# Substitutions in a minibinder against an Ostreidae C-type lectin

The target is a C-type lectin domain-containing protein from Ostreidae.

Target sequence: MNWSQSFFQLALWACVTIVTTSYGQVVGDQCSSPWVQYRDSCYIFATGYPEDWTEAGSFCSRLGAKLAEIGSADENNFLRLHAFEINPEGHFWVGGTDVLVDGQWIWISSQEKIEYTDWGPGEPNGAIREGCLMLNGGKYHFHWNDANCHSLQSFICEKQLDLGGSPSVIG

Starting binder sequence: MKEAVVRGTVFWKDKDGKDKQFAVTYKTPASVSDEELIENFTELSKLIVPPDTEYEIEFERREL

Predicted complex (target, then binder):
Amino acid sequence: MNWSQSFFQLALWACVTIVTTSYGQVVGDQCSSPWVQYRDSCYIFATGYPEDWTEAGSFCSRLGAKLAEIGSADENNFLRLHAFEINPEGHFWVGGTDVLVDGQWIWISSQEKIEYTDWGPGEPNGAIREGCLMLNGGKYHFHWNDANCHSLQSFICEKQLDLGGSPSVIG
Amino acid sequence: MKEAVVRGTVFWKDKDGKDKQFAVTYKTPASVSDEELIENFTELSKLIVPPDTEYEIEFERREL
């Protein structure tokens, strides 16, 4: 037996062991279509019959979800890219509002103050009572805009991925 | 792997006879079967459409 064959067998087992250990623990996609996954959340992009912000929230609740709440740049970039790919000219309600206290933006479901922001140029402008948050498509590249809460828009629902109820066993 | 954009729409009439619809648009593998689309949208539609209400489902798709 020559050294090259022995090294090949060891390298193959090491690659298989490393790949199996690394990849055998990878959990597959756990959000069922039409939900799309980002990390531990599932999202639906509702694009049909446009709704005002309150009614959009009610639709999300029927799905066991809420209007999306954006806590990081990475989450925001995922949503903006996905929105562009599916409906580049769209406008999408998310769960931000300042209607409870003017100028104080919160996520309505968590009741947390919005710390991470992605306001478009000159937003929020407050010119007309525009107390609801949307991703503003087209030339605005889905940066944030404050809009009239009674405007009819598409919307994004978010639900937490339930890891405890359905084991995604690593095979 | 090729991807597609799918728009699924459910149509029904409310209790007053007014036309209602709801649509979802999402990115998925282009290889997705019609059977999988129908199954997933049927489950979603049952959450959205009022109980004991007839509804229709339509799909559109485009490859990226």

Every structure here, and every gain, loss or lack of change in binding, is computed rather than measured.

## T25W+F41L

What happens when the binder takes T25W in its second strand and F41L in its helix?

This mutant is predicted to bind much more weakly than the starting design, which remains the incumbent. T25 hydrogen-bonds to target T47 and pairs its backbone with target F45. Tryptophan keeps the pairing and reaches target A46, F92 and S154, but the T47 bond disappears and the pose shifts. Binder position 41 loses a marginal contact with target P34. The bulky indole may be hard to accommodate, though either substitution could be responsible.

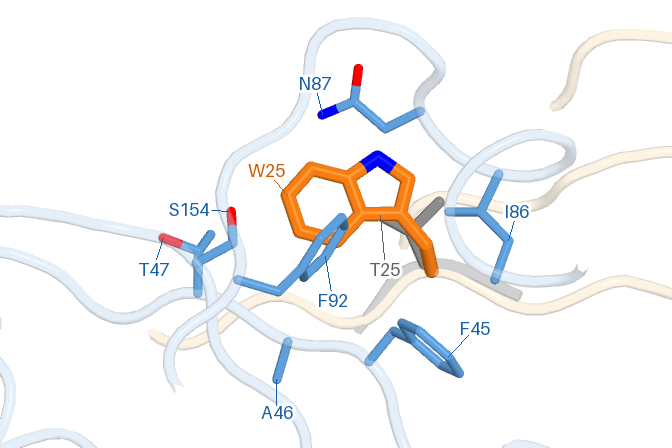
T25W near target F45, T47, I86 and F92, with the old side chain gray, the new one orange and target residues blue. Each close-up shows one of several predicted models, with close polar atoms joined by dashes; the text follows the consensus of the predictions, so the two can differ.

## A23G

How does the binder respond to A23G, which removes a methyl group from the second strand?

Tighter binding is predicted, and A23G becomes the incumbent. Glycine keeps alanine's backbone hydrogen bond with target T47. Elsewhere, binder N40 switches from packing against target S33 to hydrogen-bonding with it, while binder V24 and T25 lose packing against target I44 and T47, respectively. Glycine's small size and flexibility may let the strand settle more comfortably.

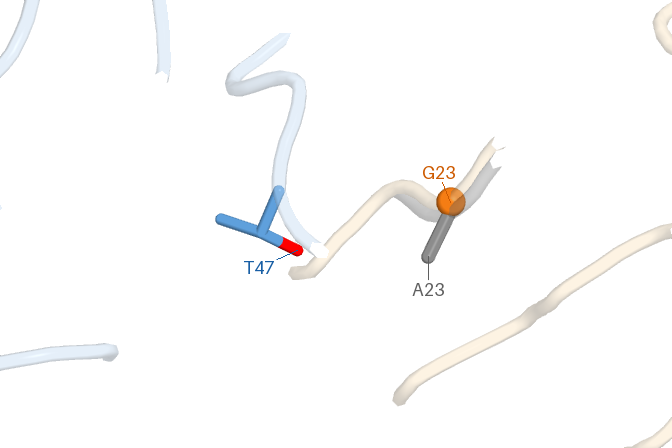
A23G beside target T47.

## T25Y

What does T25Y do on its own in the second strand?

The mutant is predicted to bind far more weakly, so the incumbent stays. Tyrosine still touches target I86 and makes a backbone hydrogen bond to target H82, but threonine's bonds to target F45 and T47 are gone. Binder K27 also leaves target H82. With tryptophan's result, this suggests that large rings fit poorly here.

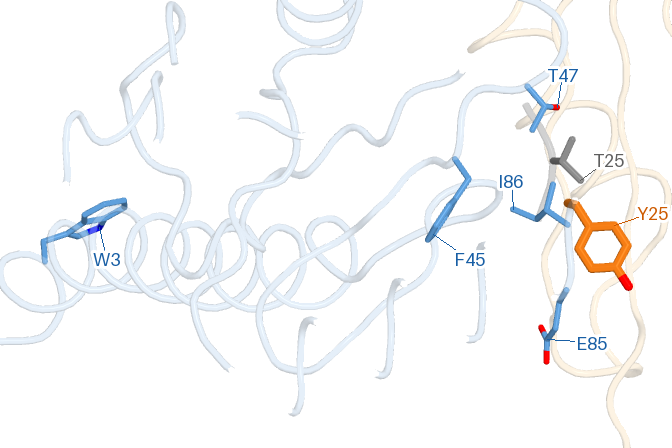
T25Y with target F45, T47, E85 and I86.

## V5I+Y26F

How does the binder fare with V5I in the first strand and Y26F in the second?

It is predicted to bind more tightly, and both substitutions join A23G in the incumbent. V5 packs against target I86, whereas I5 only grazes target E85 and I86. F26 rests on target S33 and P34, as tyrosine does. Removing a hydroxyl could lower the cost of shedding water there, but neither substitution is tested alone.

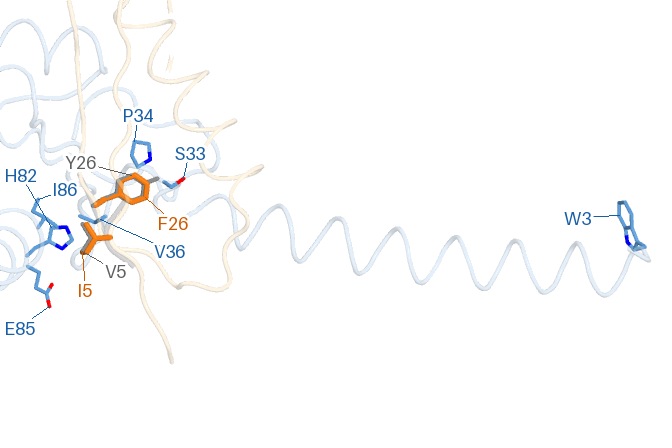
V5I and Y26F with target S33, P34, E85 and I86.

## Q21F+F26Y

What follows from Q21F+F26Y, both in the second strand?

Predicted binding is much weaker, and the incumbent holds. Q21 hydrogen-bonds to the backbone of target G48 and lies against target Y49. Phenylalanine touches both, but its side chain cannot make that bond. Y26 keeps the contacts with target S33 and P34. The result fits a preference for phenylalanine at 26, though the lost glutamine could equally explain it.

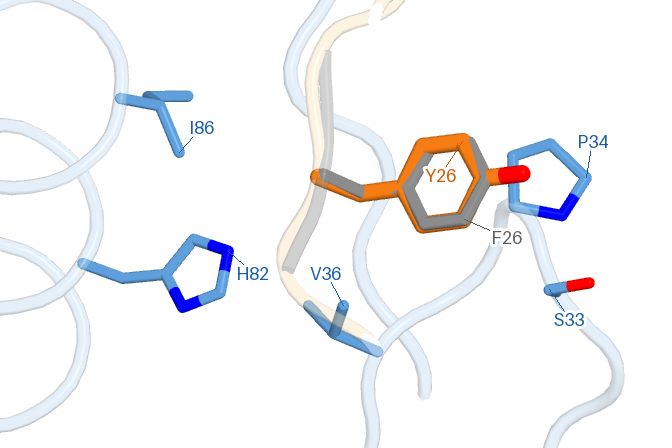
F26Y near target S33, P34 and V36.

## K20R+V24E

What is the effect of K20R+V24E along the same strand?

The mutant is predicted to bind much more weakly and is set aside. In the incumbent, K20 hydrogen-bonds to target Y49, and V24 sits against target P34 and I44. The mutant cannot be placed reliably, so its contacts are unknown. Arginine preserves lysine's charge, which makes a carboxylate at the nonpolar V24 site the likelier culprit.

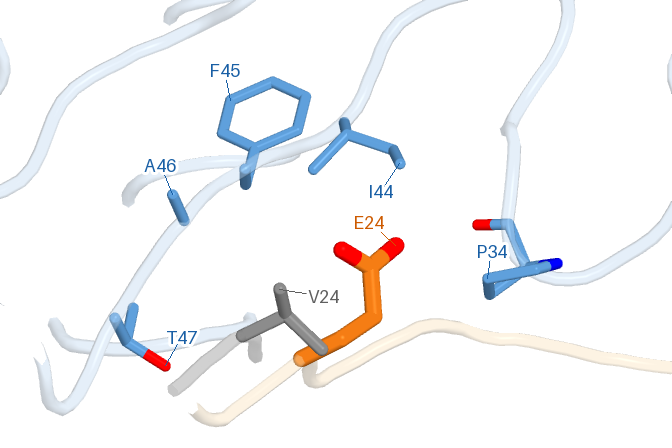
V24E with target P34, I44, F45, A46 and T47.

## N40Y

What does N40Y change in the binder's helix?

Predicted binding weakens, leaving the incumbent in place. Asparagine's hydrogen bond to target S33 gives way to simple packing, and the pose moves. Binder L44 loses target P34 and I44, and binder Q21 loses its bond to target G48. A compact polar side chain seems to suit this spot better than a ring.

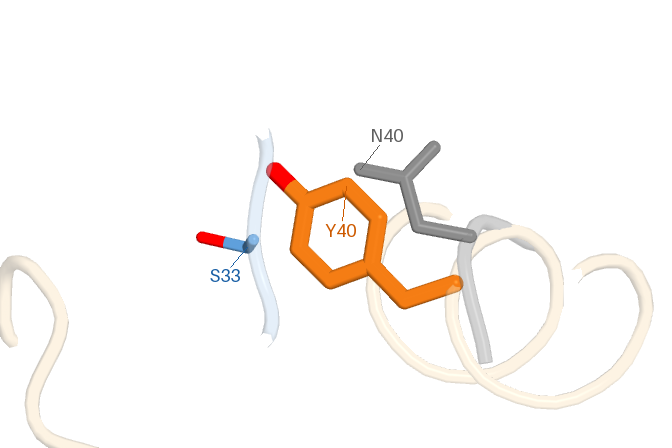
N40Y beside target S33.

## L37S+I48L

How do the helix substitutions L37S+I48L compare with the incumbent?

Together they are predicted to bind more weakly, and neither is kept. Serine gives up L37's faint contact with target S33. L48 retains isoleucine's contacts with target F59 and L63 and adds target R62. Binder T25 gains a backbone bond to target T47, while binder Q21 loses its bond to target G48. These exchanges do not clearly explain the decline.

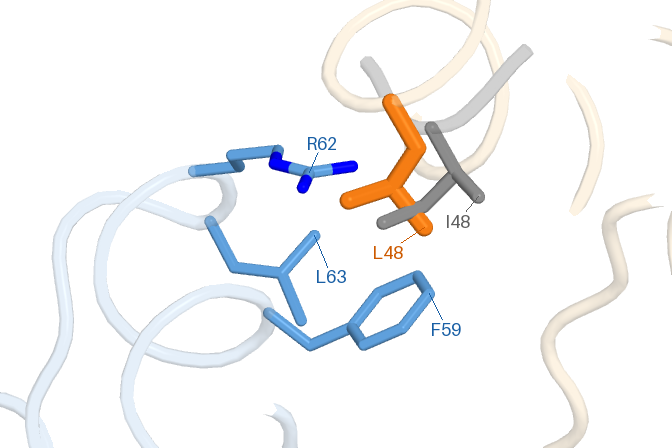
I48L with target F59, R62 and L63.

## G8L+D16N

What comes of G8L in the first strand and D16N in a loop?

This mutant is predicted to bind more tightly, so both substitutions enter the incumbent. Neither position has a lasting target contact before or after, yet binder G23 gains a backbone hydrogen bond with target G48. Leucine favors strands more than glycine does and might steady the binder's sheet. That is an inference, and D16N may contribute.

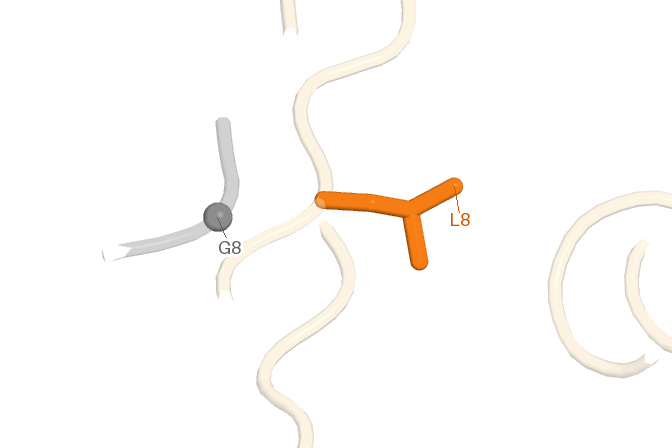
G8L, with no target residue close enough to be drawn.

## F22I+L37V

Where does the binder stand with F22I in the second strand and L37V in the helix?

It is predicted to bind far more weakly, and the incumbent is unchanged. F22 nestles against target A46, F59 and F155. Isoleucine keeps the aromatic partners but trades A46 for target Y49. V37, like leucine, only brushes target S33. Binder N40 gains a bond to that serine's backbone, while binder L44 loses target W35 and I44. A branched side chain may fill the F22 site less well than a flat ring, although L37V could share the blame.

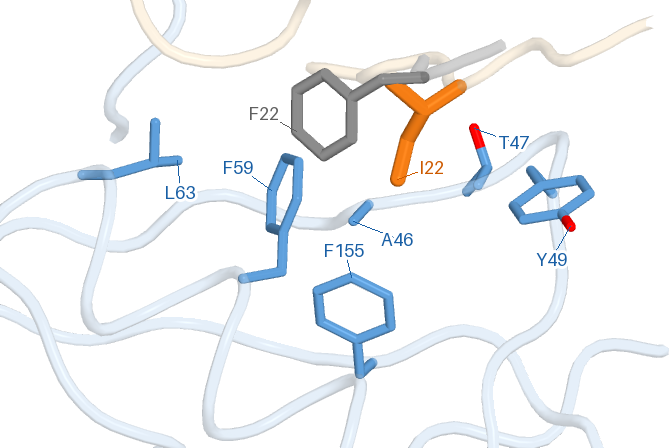
F22I among target A46, Y49, F59 and F155.

## T25S

What difference does T25S make in the second strand?

Predicted binding is about the same, and the incumbent keeps threonine. Serine preserves the backbone pairing with target F45, the hydrogen bond to target T47 and the packing against target T47 and I86. It also adds a backbone bond to T47. Across the residues tried here, small size and a hydroxyl near the backbone appear to matter, while threonine's methyl seems dispensable.

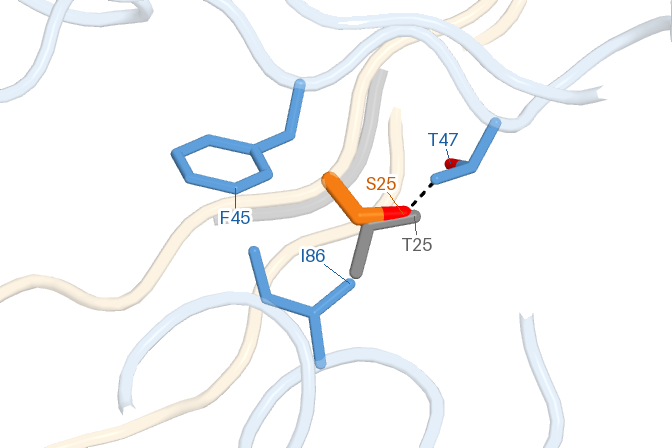
T25S with target F45, T47 and I86.

## F41K+I57Y

What happens with F41K in the helix and I57Y in the third strand?

Much weaker binding is predicted, and both are discarded. In the incumbent, F41 only skims target P34, and I57 makes no persistent target contact. The mutant has no dependable pose. These hydrophobic residues may support the binder's own fold, which a charge or a larger ring could disturb, but the target contacts offer little explanation.

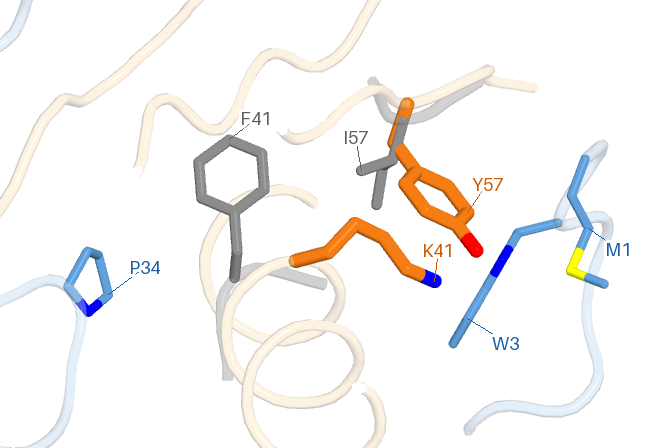
F41K+I57Y, laid onto the incumbent's pose, with target M1, W3 and P34.

## E43D+L44F

How does the binder respond to the neighboring helix substitutions E43D+L44F?

The mutant is predicted to bind more weakly, so the incumbent stands. Position 43 stays clear of the target. F44 meets the same target residues as leucine, namely P34, W35, I44 and L63, but the pose shifts. The larger ring may need extra room, or aspartate, a poorer helix former than glutamate, may unsettle the helix.

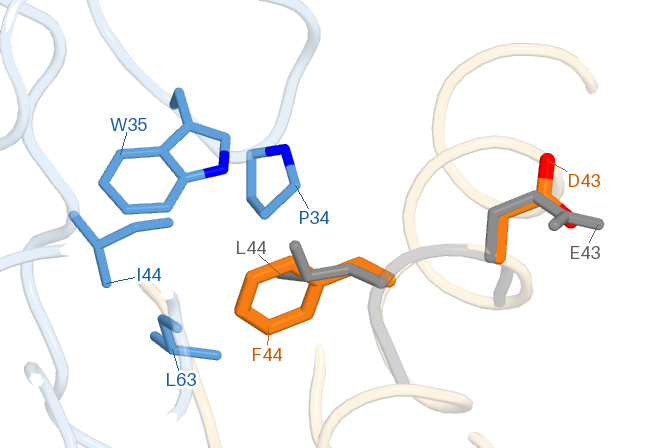
E43D+L44F with target P34, W35, I44 and L63.

## I48D

What does I48D do in the binder's helix?

Binding is predicted to be weaker, and isoleucine is retained. I48 packs against target F59, R62 and L63. Aspartate keeps F59 and forms a salt bridge with R62, but loses L63. Other contacts go too: binder F22 with target A46, binder G23 with target G48, and binder L44 with target W35. The charge pair apparently cannot repay the lost hydrophobic packing.

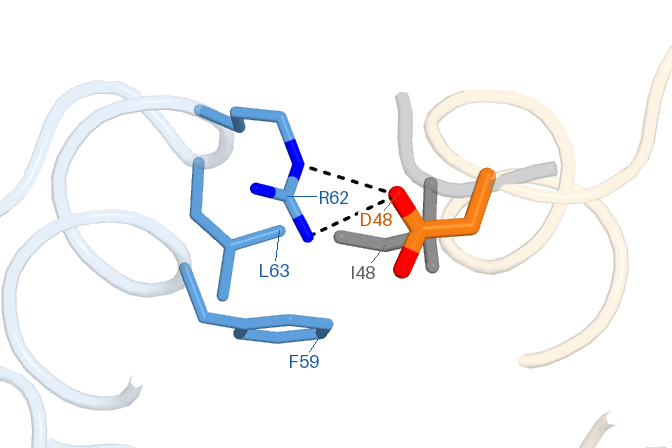
I48D with target F59, R62 and L63.

## K46Y

What is the result of K46Y, also in the helix?

The mutant is predicted to bind about as tightly as the incumbent, which keeps lysine. Neither side chain has a steady hold on the target, which probably explains why swapping a charge for a ring matters so little.

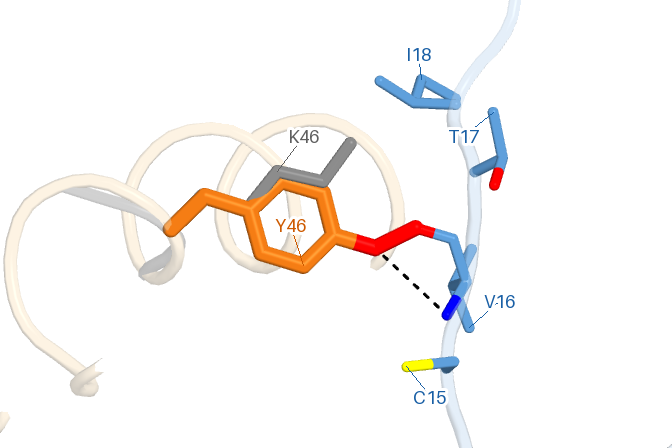
K46Y with target C15, V16, T17 and I18.

## F22Y+L47F

How does F22Y in the second strand combine with L47F in the helix?

The pair is predicted to bind much more weakly and is not carried forward. In the incumbent, F22 contacts target A46, F59 and F155, and L47 leans on target L63. No trustworthy pose emerges for the mutant. A hydroxyl in the nonpolar F22 site could be costly, as could extra bulk at 47, and their effects cannot be separated.

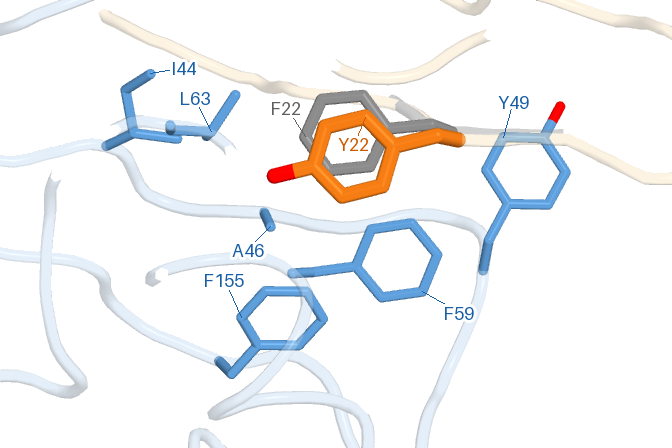
F22Y among target A46, Y49, F59 and F155.

## E56M

What follows from E56M in the third strand?

Predicted binding is essentially unchanged, so glutamate stays. Neither glutamate nor methionine engages the target consistently, and the charge here appears unimportant to the interface.

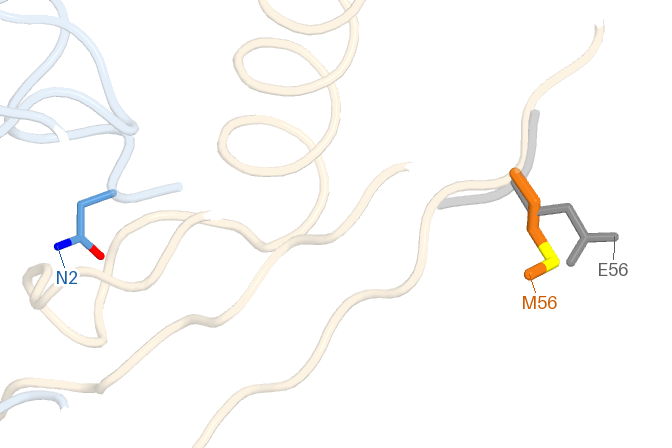
E56M near target N2.

## The best design and what the target favors

The overall best design carries V5I+G8L+D16N+A23G+Y26F. It is predicted to bind much more tightly than the starting design, with a confidently modelled interface.

Its sequence is: MKEAIVRLTVFWKDKNGKDKQFGVTFKTPASVSDEELIENFTELSKLIVPPDTEYEIEFERREL

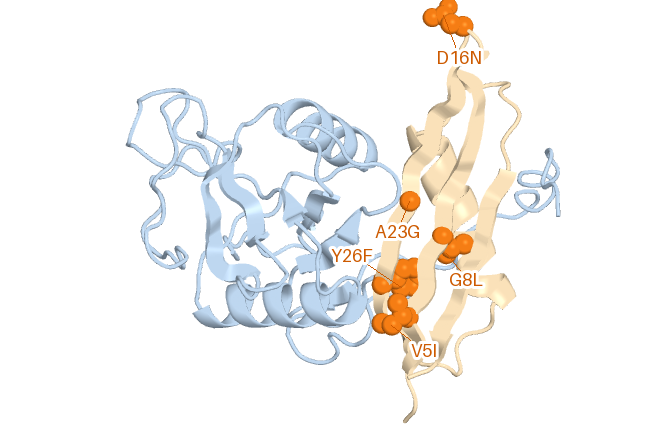
The whole complex, with the target pale blue, the binder pale orange and side chains that differ from the start as orange spheres.

The predictions favor a binder strand that pairs its backbone with target F45, T47 and G48. Glycine is preferred to alanine at binder position 23, and position 25 suits threonine or serine, which hydrogen-bond to target T47. At the strand's ends, binder Q21 lies against target G48 and Y49, and binder K27 forms a salt bridge with target E85.

Nonpolar side chains carry much of the remaining interface. Binder F22 meets target A46, F59 and F155, while binder V24 and F26 cover target P34. From the helix, L44, L47 and I48 converge on target L63, with L44 also reaching target W35 and I44, and I48 reaching target F59 and R62. Binder N40 supplies a compact polar partner for target S33. Support for the particular residues at 21, 22, 24, 26, 44 and 47 comes from paired substitutions and is less certain.

The predictions argue against large rings at binder positions 25 and 40, and against aspartate at 48 even with a salt bridge. More tentatively, they discourage charge at 24 and 41. Positions 46 and 56 tolerate the changes tried, but the result of G8L+D16N suggests that residues away from the interface can still matter.